# Nanobody substitutions against a winged helix-turn-helix regulator

The target is a winged helix-turn-helix transcriptional regulator from unclassified Chloroflexota, possibly a single domain of it.

Target sequence: MKQLVLDNVAHRVWLGAEEILLTPREFAVLSYLIRYTGRLVTDTELLSVIWGSDDVIGDAALRTVIKRLRRKLGDDPKHPRYITTVWGHGYRFERQIE

Starting nanobody, numbered sequentially along the chain: EVQLVESGGGLVQPGGSLRLSCTTSTSLSDILRLGWYRQAPGKQRELVASINFAGFTKYADSMKGRFTISRDNARNTVFLEMNNLTTEDTAVYYCNALVLSSGGKLQKYWGQGTQVTVSS

This is the structural model for those sequences.
Amino acid sequence: MKQLVLDNVAHRVWLGAEEILLTPREFAVLSYLIRYTGRLVTDTELLSVIWGSDDVIGDAALRTVIKRLRRKLGDDPKHPRYITTVWGHGYRFERQIE
Amino acid sequence: EVQLVESGGGLVQPGGSLRLSCTTSTSLSDILRLGWYRQAPGKQRELVASINFAGFTKYADSMKGRFTISRDNARNTVFLEMNNLTTEDTAVYYCNALVLSSGGKLQKYWGQGTQVTVSS
């Protein structure tokens, strides 16, 4: 099983031996979800924390970032290993076994 | 419950520079986003710059690379370096912190503000 490793100082992410290249916003969203692993993080919370209160970018921008994160992690939204959509509410980072 | 204390404001001539500081009563690692806002007389408070827990920075378009936000986690301090100031930058500058409360709600805390006056 490949291990997901984040370096919050260098903003670098690895999945096993492979470095996953993330944009700053993708890294911020992933880092936040992992910080609260197992908890529902609402769309409103993510938009406020990552995009700020003055952003006019809505749920579409967040959905795009989540889609890109899933692709880069090899995550299937229908059978998520990492990021679960809680439909109508937000997202949850799943606890990793081992 | 988070206290914010700004300093570094004052009177400066056009073209000048100032460095604002904001010291927090809690560890910066416990703060989700730190920001600088400003309010000129008769105008709405506006975002100047912010930095979140992951180091992602955001600047208002009107700052045009003249302002820089940074943080020093060891000193619980966030900075705003302001360069090439004009009279349009005259305002009260406020520090803001966004935290997640124990009840799971986002909470904002504001400092009392520091006056910046750009005048010849």

All structures and outcomes here are computed predictions, and none has been measured.

## CDR1 and the target's helices

Q: Step 1 changes the nanobody's serine 29 to glutamine, in CDR1. What happens?

A: Predicted binding stays about the same, so the starting design remains the incumbent, the best design so far. Both residues form a hydrogen bond to the target's Arg35 through their backbone, which probably makes the side chain unimportant.

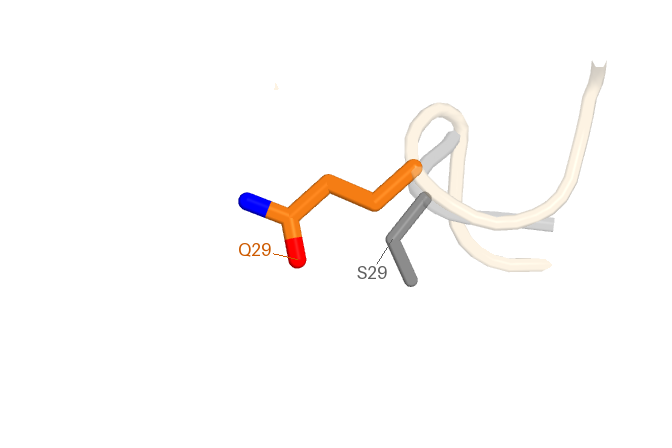
Serine 29 to glutamine, with the old side chain gray and the new one orange; target residues, blue in close-ups, are too distant to appear here. These views use one predicted model apiece and draw its polar contacts as dashes; the text goes by what most predictions agree on, which may be fewer bonds.

Q: What comes of step 2, arginine 33 to leucine in CDR1?

A: No real change in binding is predicted, and the incumbent stays. Arg33 donates a hydrogen bond to the backbone of the target's Ser48, whereas leucine only grazes Ser48, Val49 and Gly52. The nanobody's Leu106 also loses contact with the target's Val49. In this design, both contacts seem dispensable.

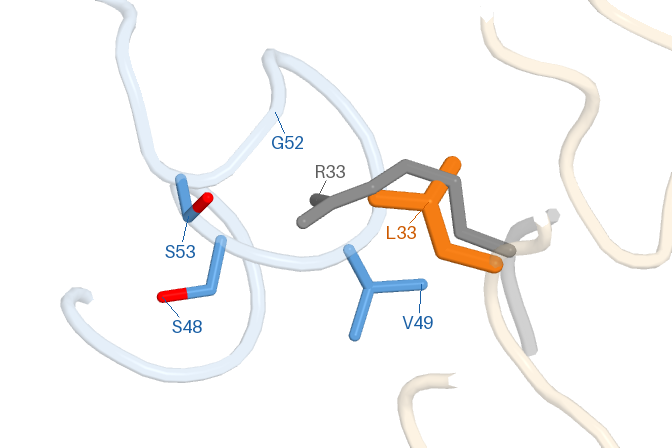
Arginine 33 to leucine, beside the target's Ser48, Val49, Gly52 and Ser53.

Q: How does step 3, leucine 32 to proline in CDR1, fare?

A: It is predicted to boost binding, and Pro32 joins the incumbent. Like leucine, proline rests against the target's Tyr32 and Val49. The nanobody's Phe53 now reaches the target's Ala28, and its Arg33 shifts its hydrogen bond from the Ser48 backbone to that of Val49. Proline's compact ring restricts the backbone and may settle the loop against this hydrophobic patch.

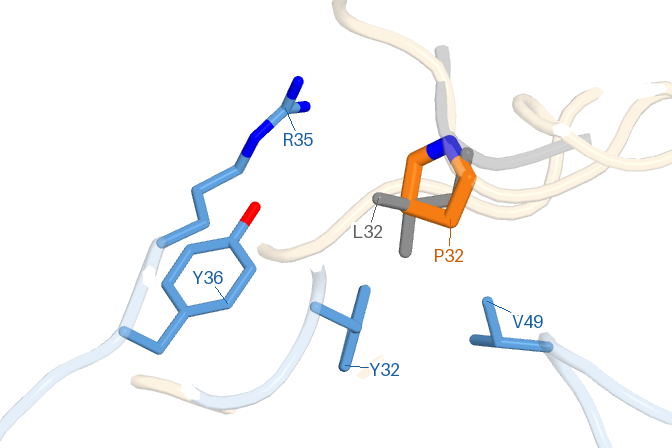
Leucine 32 to proline, near the target's Tyr32, Arg35, Tyr36 and Val49.

Q: With Pro32 in place, step 4 changes arginine 33 to isoleucine. What follows?

A: The substitution is predicted to diminish binding sharply and is dropped. Arg33 bonds to the target's Val49 backbone and lies against Gly52; with isoleucine, no reliable binding arrangement emerges. Since leucine was tolerated earlier, lost hydrogen bonding may not be the whole explanation. Isoleucine's branching near the backbone may fit poorly, or arginine may matter more beside Pro32.

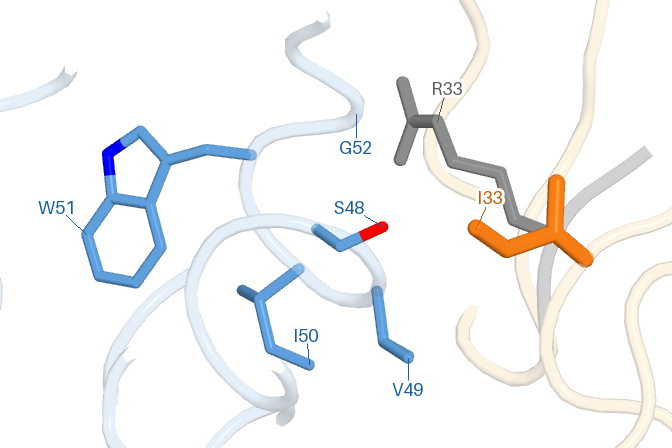
Arginine 33 to isoleucine, alongside target residues Ser48 through Gly52.

## The surface around the target's Val49 and its edges

Q: What does step 5, leucine 106 to histidine in CDR3, do?

A: It is predicted to diminish binding greatly, so Leu106 stays. Leucine touches the target's Glu45 and Val49, while histidine keeps only Glu45, which the nanobody's Leu100 now also meets. A polar ring may suit this spot poorly. The lost Val49 contact alone is an incomplete explanation, since step 2 tolerates that loss.

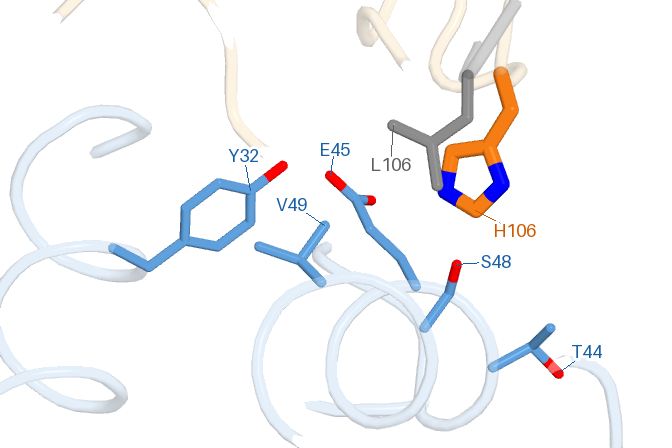
Leucine 106 to histidine, near the target's Tyr32, Glu45, Ser48 and Val49.

Q: Step 6 turns phenylalanine 53 to leucine, in CDR2. What is the result?

A: A steep fall in binding is predicted, and the incumbent holds. Phe53 nestles among the target's Ala28, Tyr32, Val49 and Ile50, but the leucine variant cannot be placed on the target with confidence. Hydrophobicity alone appears insufficient: the site probably needs the size and flat face of the ring.

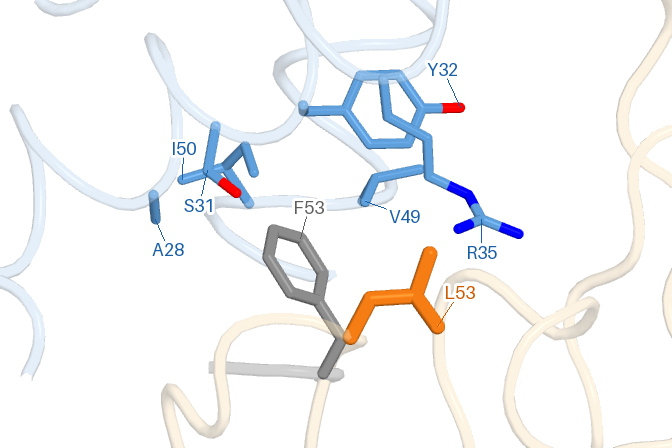
Phenylalanine 53 to leucine, among the target's Ala28, Tyr32, Val49 and Ile50.

Q: Does step 7, glycine 104 to valine in CDR3, alter binding?

A: Predicted binding is essentially level, and valine is not adopted. Either residue merely brushes the target's Arg39, so the added hydrophobic bulk seems to find little use. The nanobody's Asn52 loses a hydrogen bond to the target's Ile50 backbone at no evident cost.

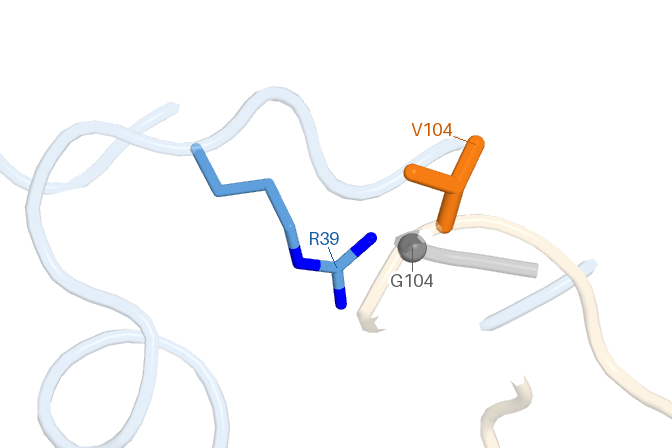
Glycine 104 to valine, with the target's Arg39.

Q: And step 8, aspartate 30 to glutamate in CDR1?

A: This too leaves predicted binding about unchanged, and Asp30 stays. Both acidic side chains make only glancing contact with the target's Arg35. Glutamate keeps the charge and adds reach, but forms no firmer interaction.

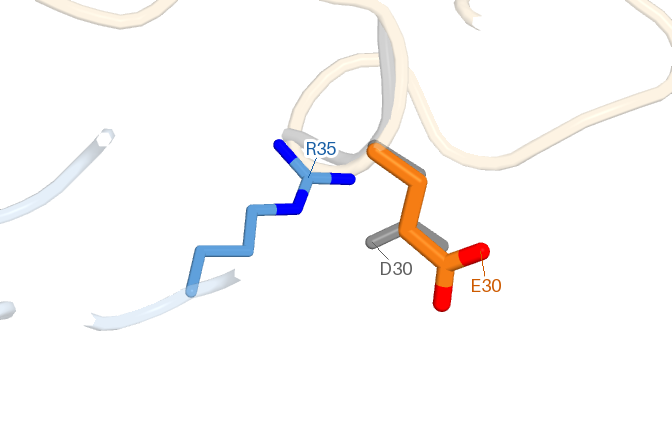
Aspartate 30 to glutamate, with the target's Arg35.

## The target's loop from Gly52 to Asp55

Q: Step 9 combines aspartate 30 to tyrosine in CDR1 with lysine 58 to methionine in CDR2. How does the pair fare?

A: Together they are predicted to diminish binding, and neither is kept. Tyr30, like aspartate, only skims the target's Arg35. Met58 still lies against the target's Gly52 but cannot make lysine's hydrogen bond to its backbone. Elsewhere, the nanobody's Arg33 gains a bond to the Ser48 backbone and its Asn52 loses one to Ile50. Either substitution could be responsible.

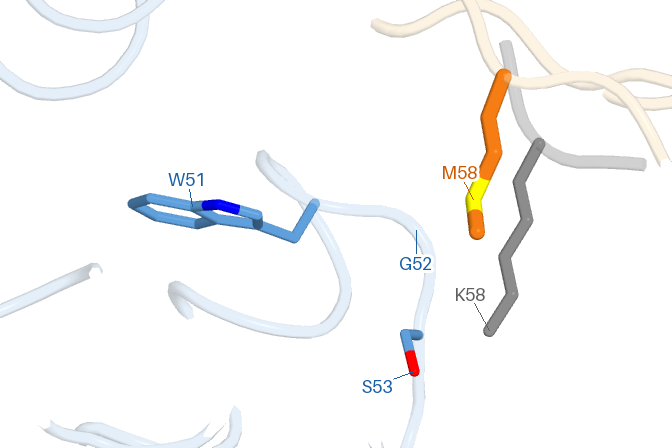
Lysine 58 to methionine, beside the target's Trp51, Gly52 and Ser53.

Q: What happens in step 10, lysine 58 to tyrosine alone?

A: Tyrosine is predicted to boost binding and enters the incumbent. It also gives up the hydrogen bond to the target's Gly52, but lies across both Gly52 and Ser53. The nanobody's Arg33 exchanges its bond to the Val49 backbone for bonds to the backbones of Ser48, Gly52 and Ser53. Glycine leaves the main chain exposed, which plausibly suits a flat ring.

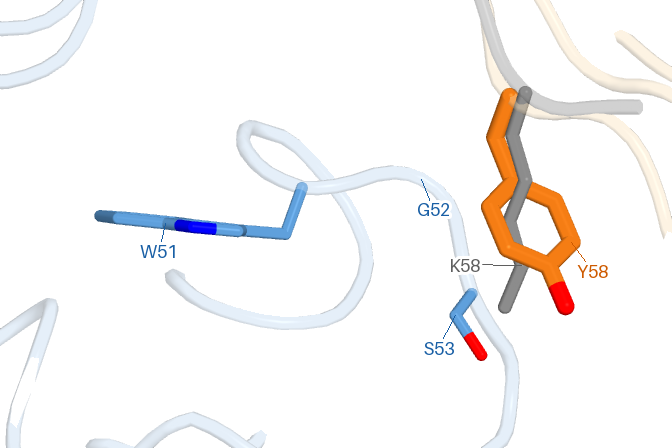
Lysine 58 to tyrosine, beside the target's Trp51, Gly52 and Ser53.

Q: Step 11 takes lysine 108 to histidine, in CDR3. What is the effect?

A: Binding is predicted to hold roughly steady, and Lys108 remains. Its salt bridge with the target's Asp54 disappears, as histidine finds no lasting partner, and the nanobody's Arg33 loses its bond to the Ser53 backbone. The bridge apparently adds little, perhaps because water competes for the charges.

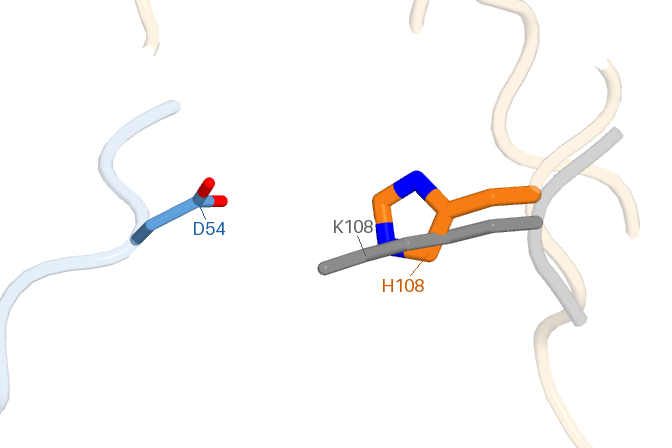
Lysine 108 to histidine, with the target's Asp54.

## CDR1 and CDR2 along the helical face

Q: How does the nanobody respond to step 12, proline 32 to tyrosine?

A: The substitution is predicted to diminish binding severely and is discarded. Proline fits against the target's Tyr32 and Val49, whereas the tyrosine variant yields no trustworthy complex. Given that proline also outperforms leucine, this position probably favors a small side chain, a constrained backbone, or both.

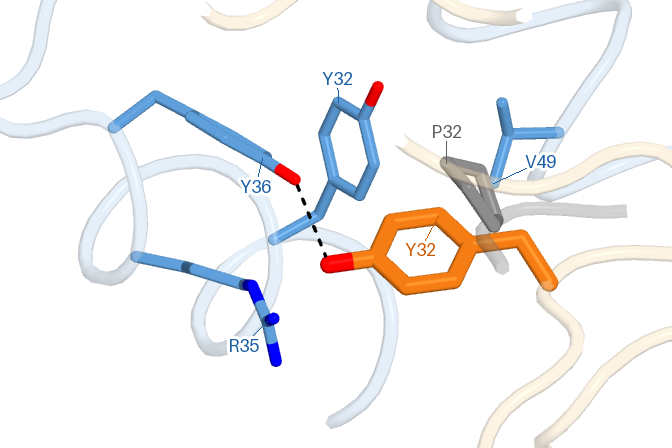
Proline 32 to tyrosine, near the target's Tyr32, Arg35, Tyr36 and Val49.

Q: What about step 13, asparagine 52 to aspartate in CDR2?

A: Predicted binding drops a long way, so Asn52 is retained. Its amide hydrogen-bonds to the backbone of the target's Val49 and Ile50, while aspartate only grazes Ala28 and Val49. The nanobody's Arg33 moves its bonds from Ser48, Gly52 and Ser53 to those vacated backbone sites. Aspartate cannot donate hydrogen bonds, and its charge is probably unwelcome near carbonyl oxygens.

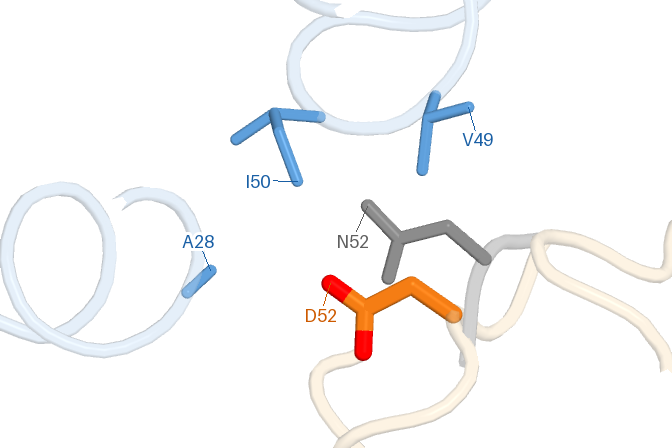
Asparagine 52 to aspartate, near the target's Ala28, Val49 and Ile50.

Q: Step 14 pairs phenylalanine 56 to leucine in CDR2 with glycine 104 to asparagine in CDR3. What results?

A: The pair is predicted to boost binding greatly, and both are carried forward. Leu56 keeps phenylalanine's contacts with the target's Pro24 and Arg25 but not Ala28. Asn104 settles against the target's Arg39, where glycine only skirted Arg39 and Glu45. A smaller residue at 56 may ease the fit while asparagine adds contact, but neither is tested alone.

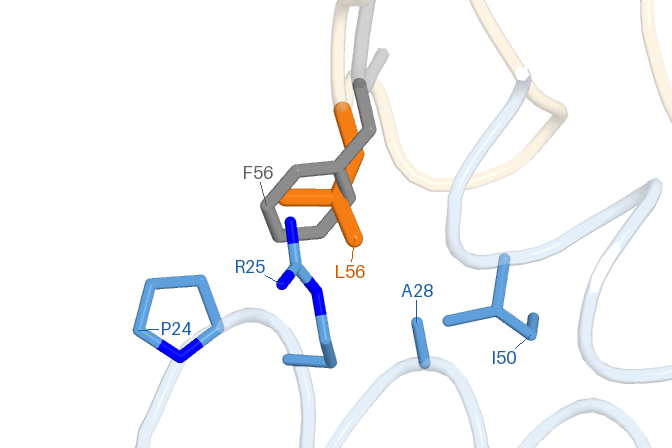
Phenylalanine 56 to leucine, near the target's Pro24, Arg25, Ala28 and Ile50.

Q: In step 15, what comes of arginine 33 to lysine in CDR1 together with serine 50 to arginine in CDR2?

A: They are predicted to diminish binding heavily, and the incumbent stands. Lys33 keeps arginine's bond to the target's Ser48 backbone but loses its contacts with Gly52 and its salt bridge to Asp54. Arg50 lacks serine's bond to the Gly52 backbone and hardly meets the loop. In the framework, Tyr37 lets go of the target's Asp54, and Leu47 of Ser53. The polar network seems to unravel, though the blame cannot be divided.

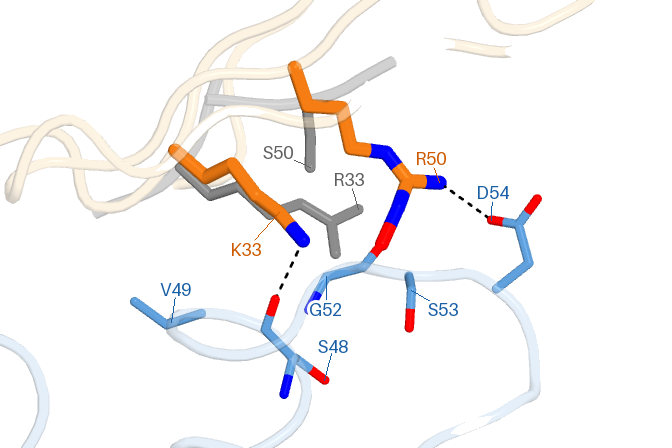
Arginine 33 to lysine and serine 50 to arginine, near the target's Ser48, Gly52, Ser53 and Asp54.

Q: Step 16 changes phenylalanine 53 to threonine. How does it do?

A: A large loss of binding is predicted, and Phe53 stays. Threonine holds none of the ring's contacts with the target's Ala28, Tyr32, Val49 and Ile50. The nanobody's Arg33 also shifts to Val49, giving up its bonds to Ser48, Gly52 and Asp54. As with leucine, a smaller side chain probably leaves this hydrophobic site underfilled.

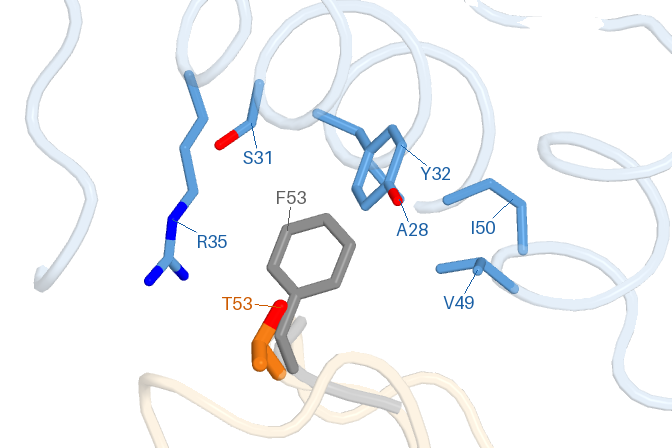
Phenylalanine 53 to threonine, among the target's Ala28, Tyr32, Val49 and Ile50.

## CDR2 and CDR3 at the target's loops

Q: What does step 17, tyrosine 58 to tryptophan in CDR2, bring?

A: Predicted binding hardly moves, so tyrosine keeps its place. Both rings cover the target's Gly52 and Ser53. An aromatic face seems to serve here, with no benefit from extra size.

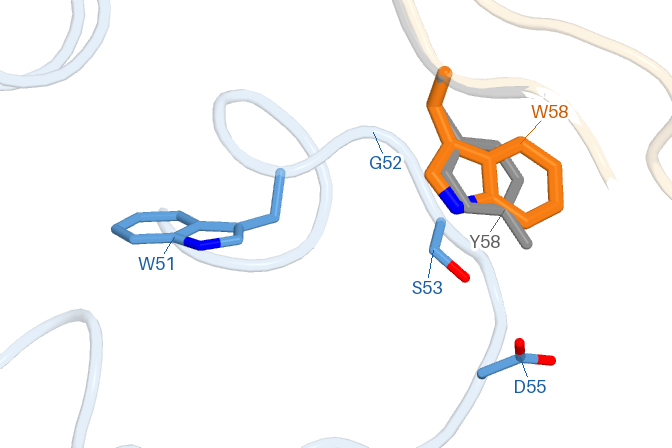
Tyrosine 58 to tryptophan, beside the target's Trp51, Gly52, Ser53 and Asp55.

Q: What follows from step 18, serine 50 to lysine in CDR2?

A: Lysine is predicted to diminish binding and is set aside. It preserves serine's bond to the target's Gly52 backbone and adds a salt bridge with Asp54, while the nanobody's Tyr58 gains contacts with Ile50 and Trp51. However, the nanobody's Arg33 loses Gly52, and its Tyr37 no longer hydrogen-bonds to Asp54. The long side chain appears to displace interactions worth more than those it brings.

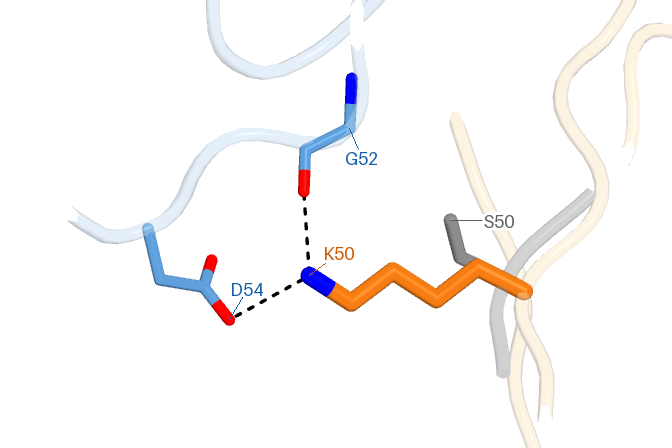
Serine 50 to lysine, with the target's Gly52 and Asp54.

Q: Step 19 joins serine 50 to leucine in CDR2 with leucine 100 to glutamine in CDR3. What is the outcome?

A: The combination is predicted to diminish binding, leaving the incumbent in place. Leu50 touches the target's Gly52 without serine's hydrogen bond, and again the nanobody's Arg33 loses Gly52 and its Tyr37 loses the bond to Asp54. Gln100 stays against the target's Tyr36, gives up leucine's contact with Arg39, and hydrogen-bonds to Tyr32, Tyr36 and Glu45. The recurring losses suggest crowding at position 50, but glutamine's own effect is unknown.

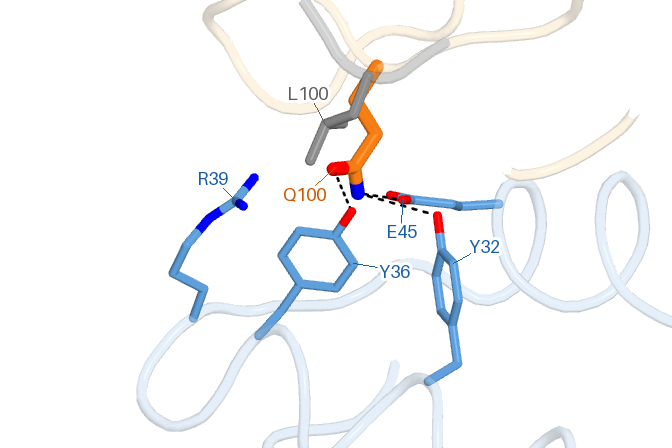
Leucine 100 to glutamine, near the target's Tyr32, Tyr36, Arg39 and Glu45.

## What the target wants from a binder

The best design is the incumbent from step 14, carrying Pro32, Leu56, Tyr58 and Asn104. It is predicted to bind far better than the starting nanobody, with a confidently modelled interface.

Final sequence: EVQLVESGGGLVQPGGSLRLSCTTSTSLSDIPRLGWYRQAPGKQRELVASINFAGLTYYADSMKGRFTISRDNARNTVFLEMNNLTTEDTAVYYCNALVLSSGNKLQKYWGQGTQVTVSS

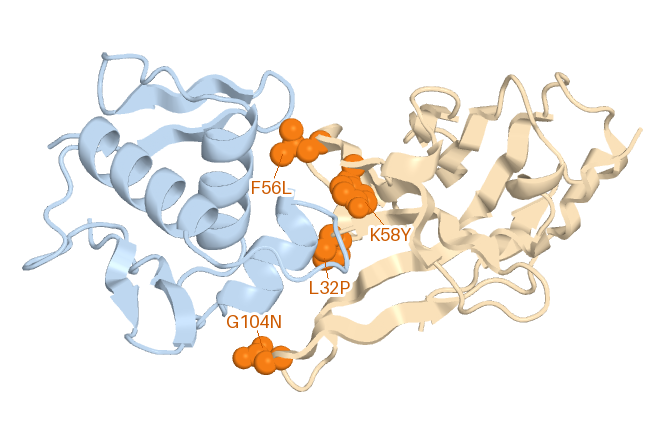
The whole final complex, with the target pale blue, the nanobody pale orange and side chains that differ from the start as orange spheres.

On the hydrophobic patch around the target's Tyr32 and Val49, the predictions favor the nanobody's Phe53 ring, a compact proline at 32 and a nonpolar leucine at 106. Along the target's exposed backbone from Ser48 to Ser53, they favor the hydrogen-bond donors Arg33 and Asn52, a small serine at 50 and an aromatic residue at 58. Leu56 and Asn104, which meet the target's Pro24, Arg25 and Arg39, are supported as a pair. Nanobody positions 29, 30 and 108 tolerate the single substitutions tried.

The predictions argue against shrinking Phe53, placing a bulky ring at 32, or using isoleucine at 33, aspartate at 52 or histidine at 106. They also disfavor a long side chain at 50, where even a new salt bridge comes at the expense of neighboring interactions.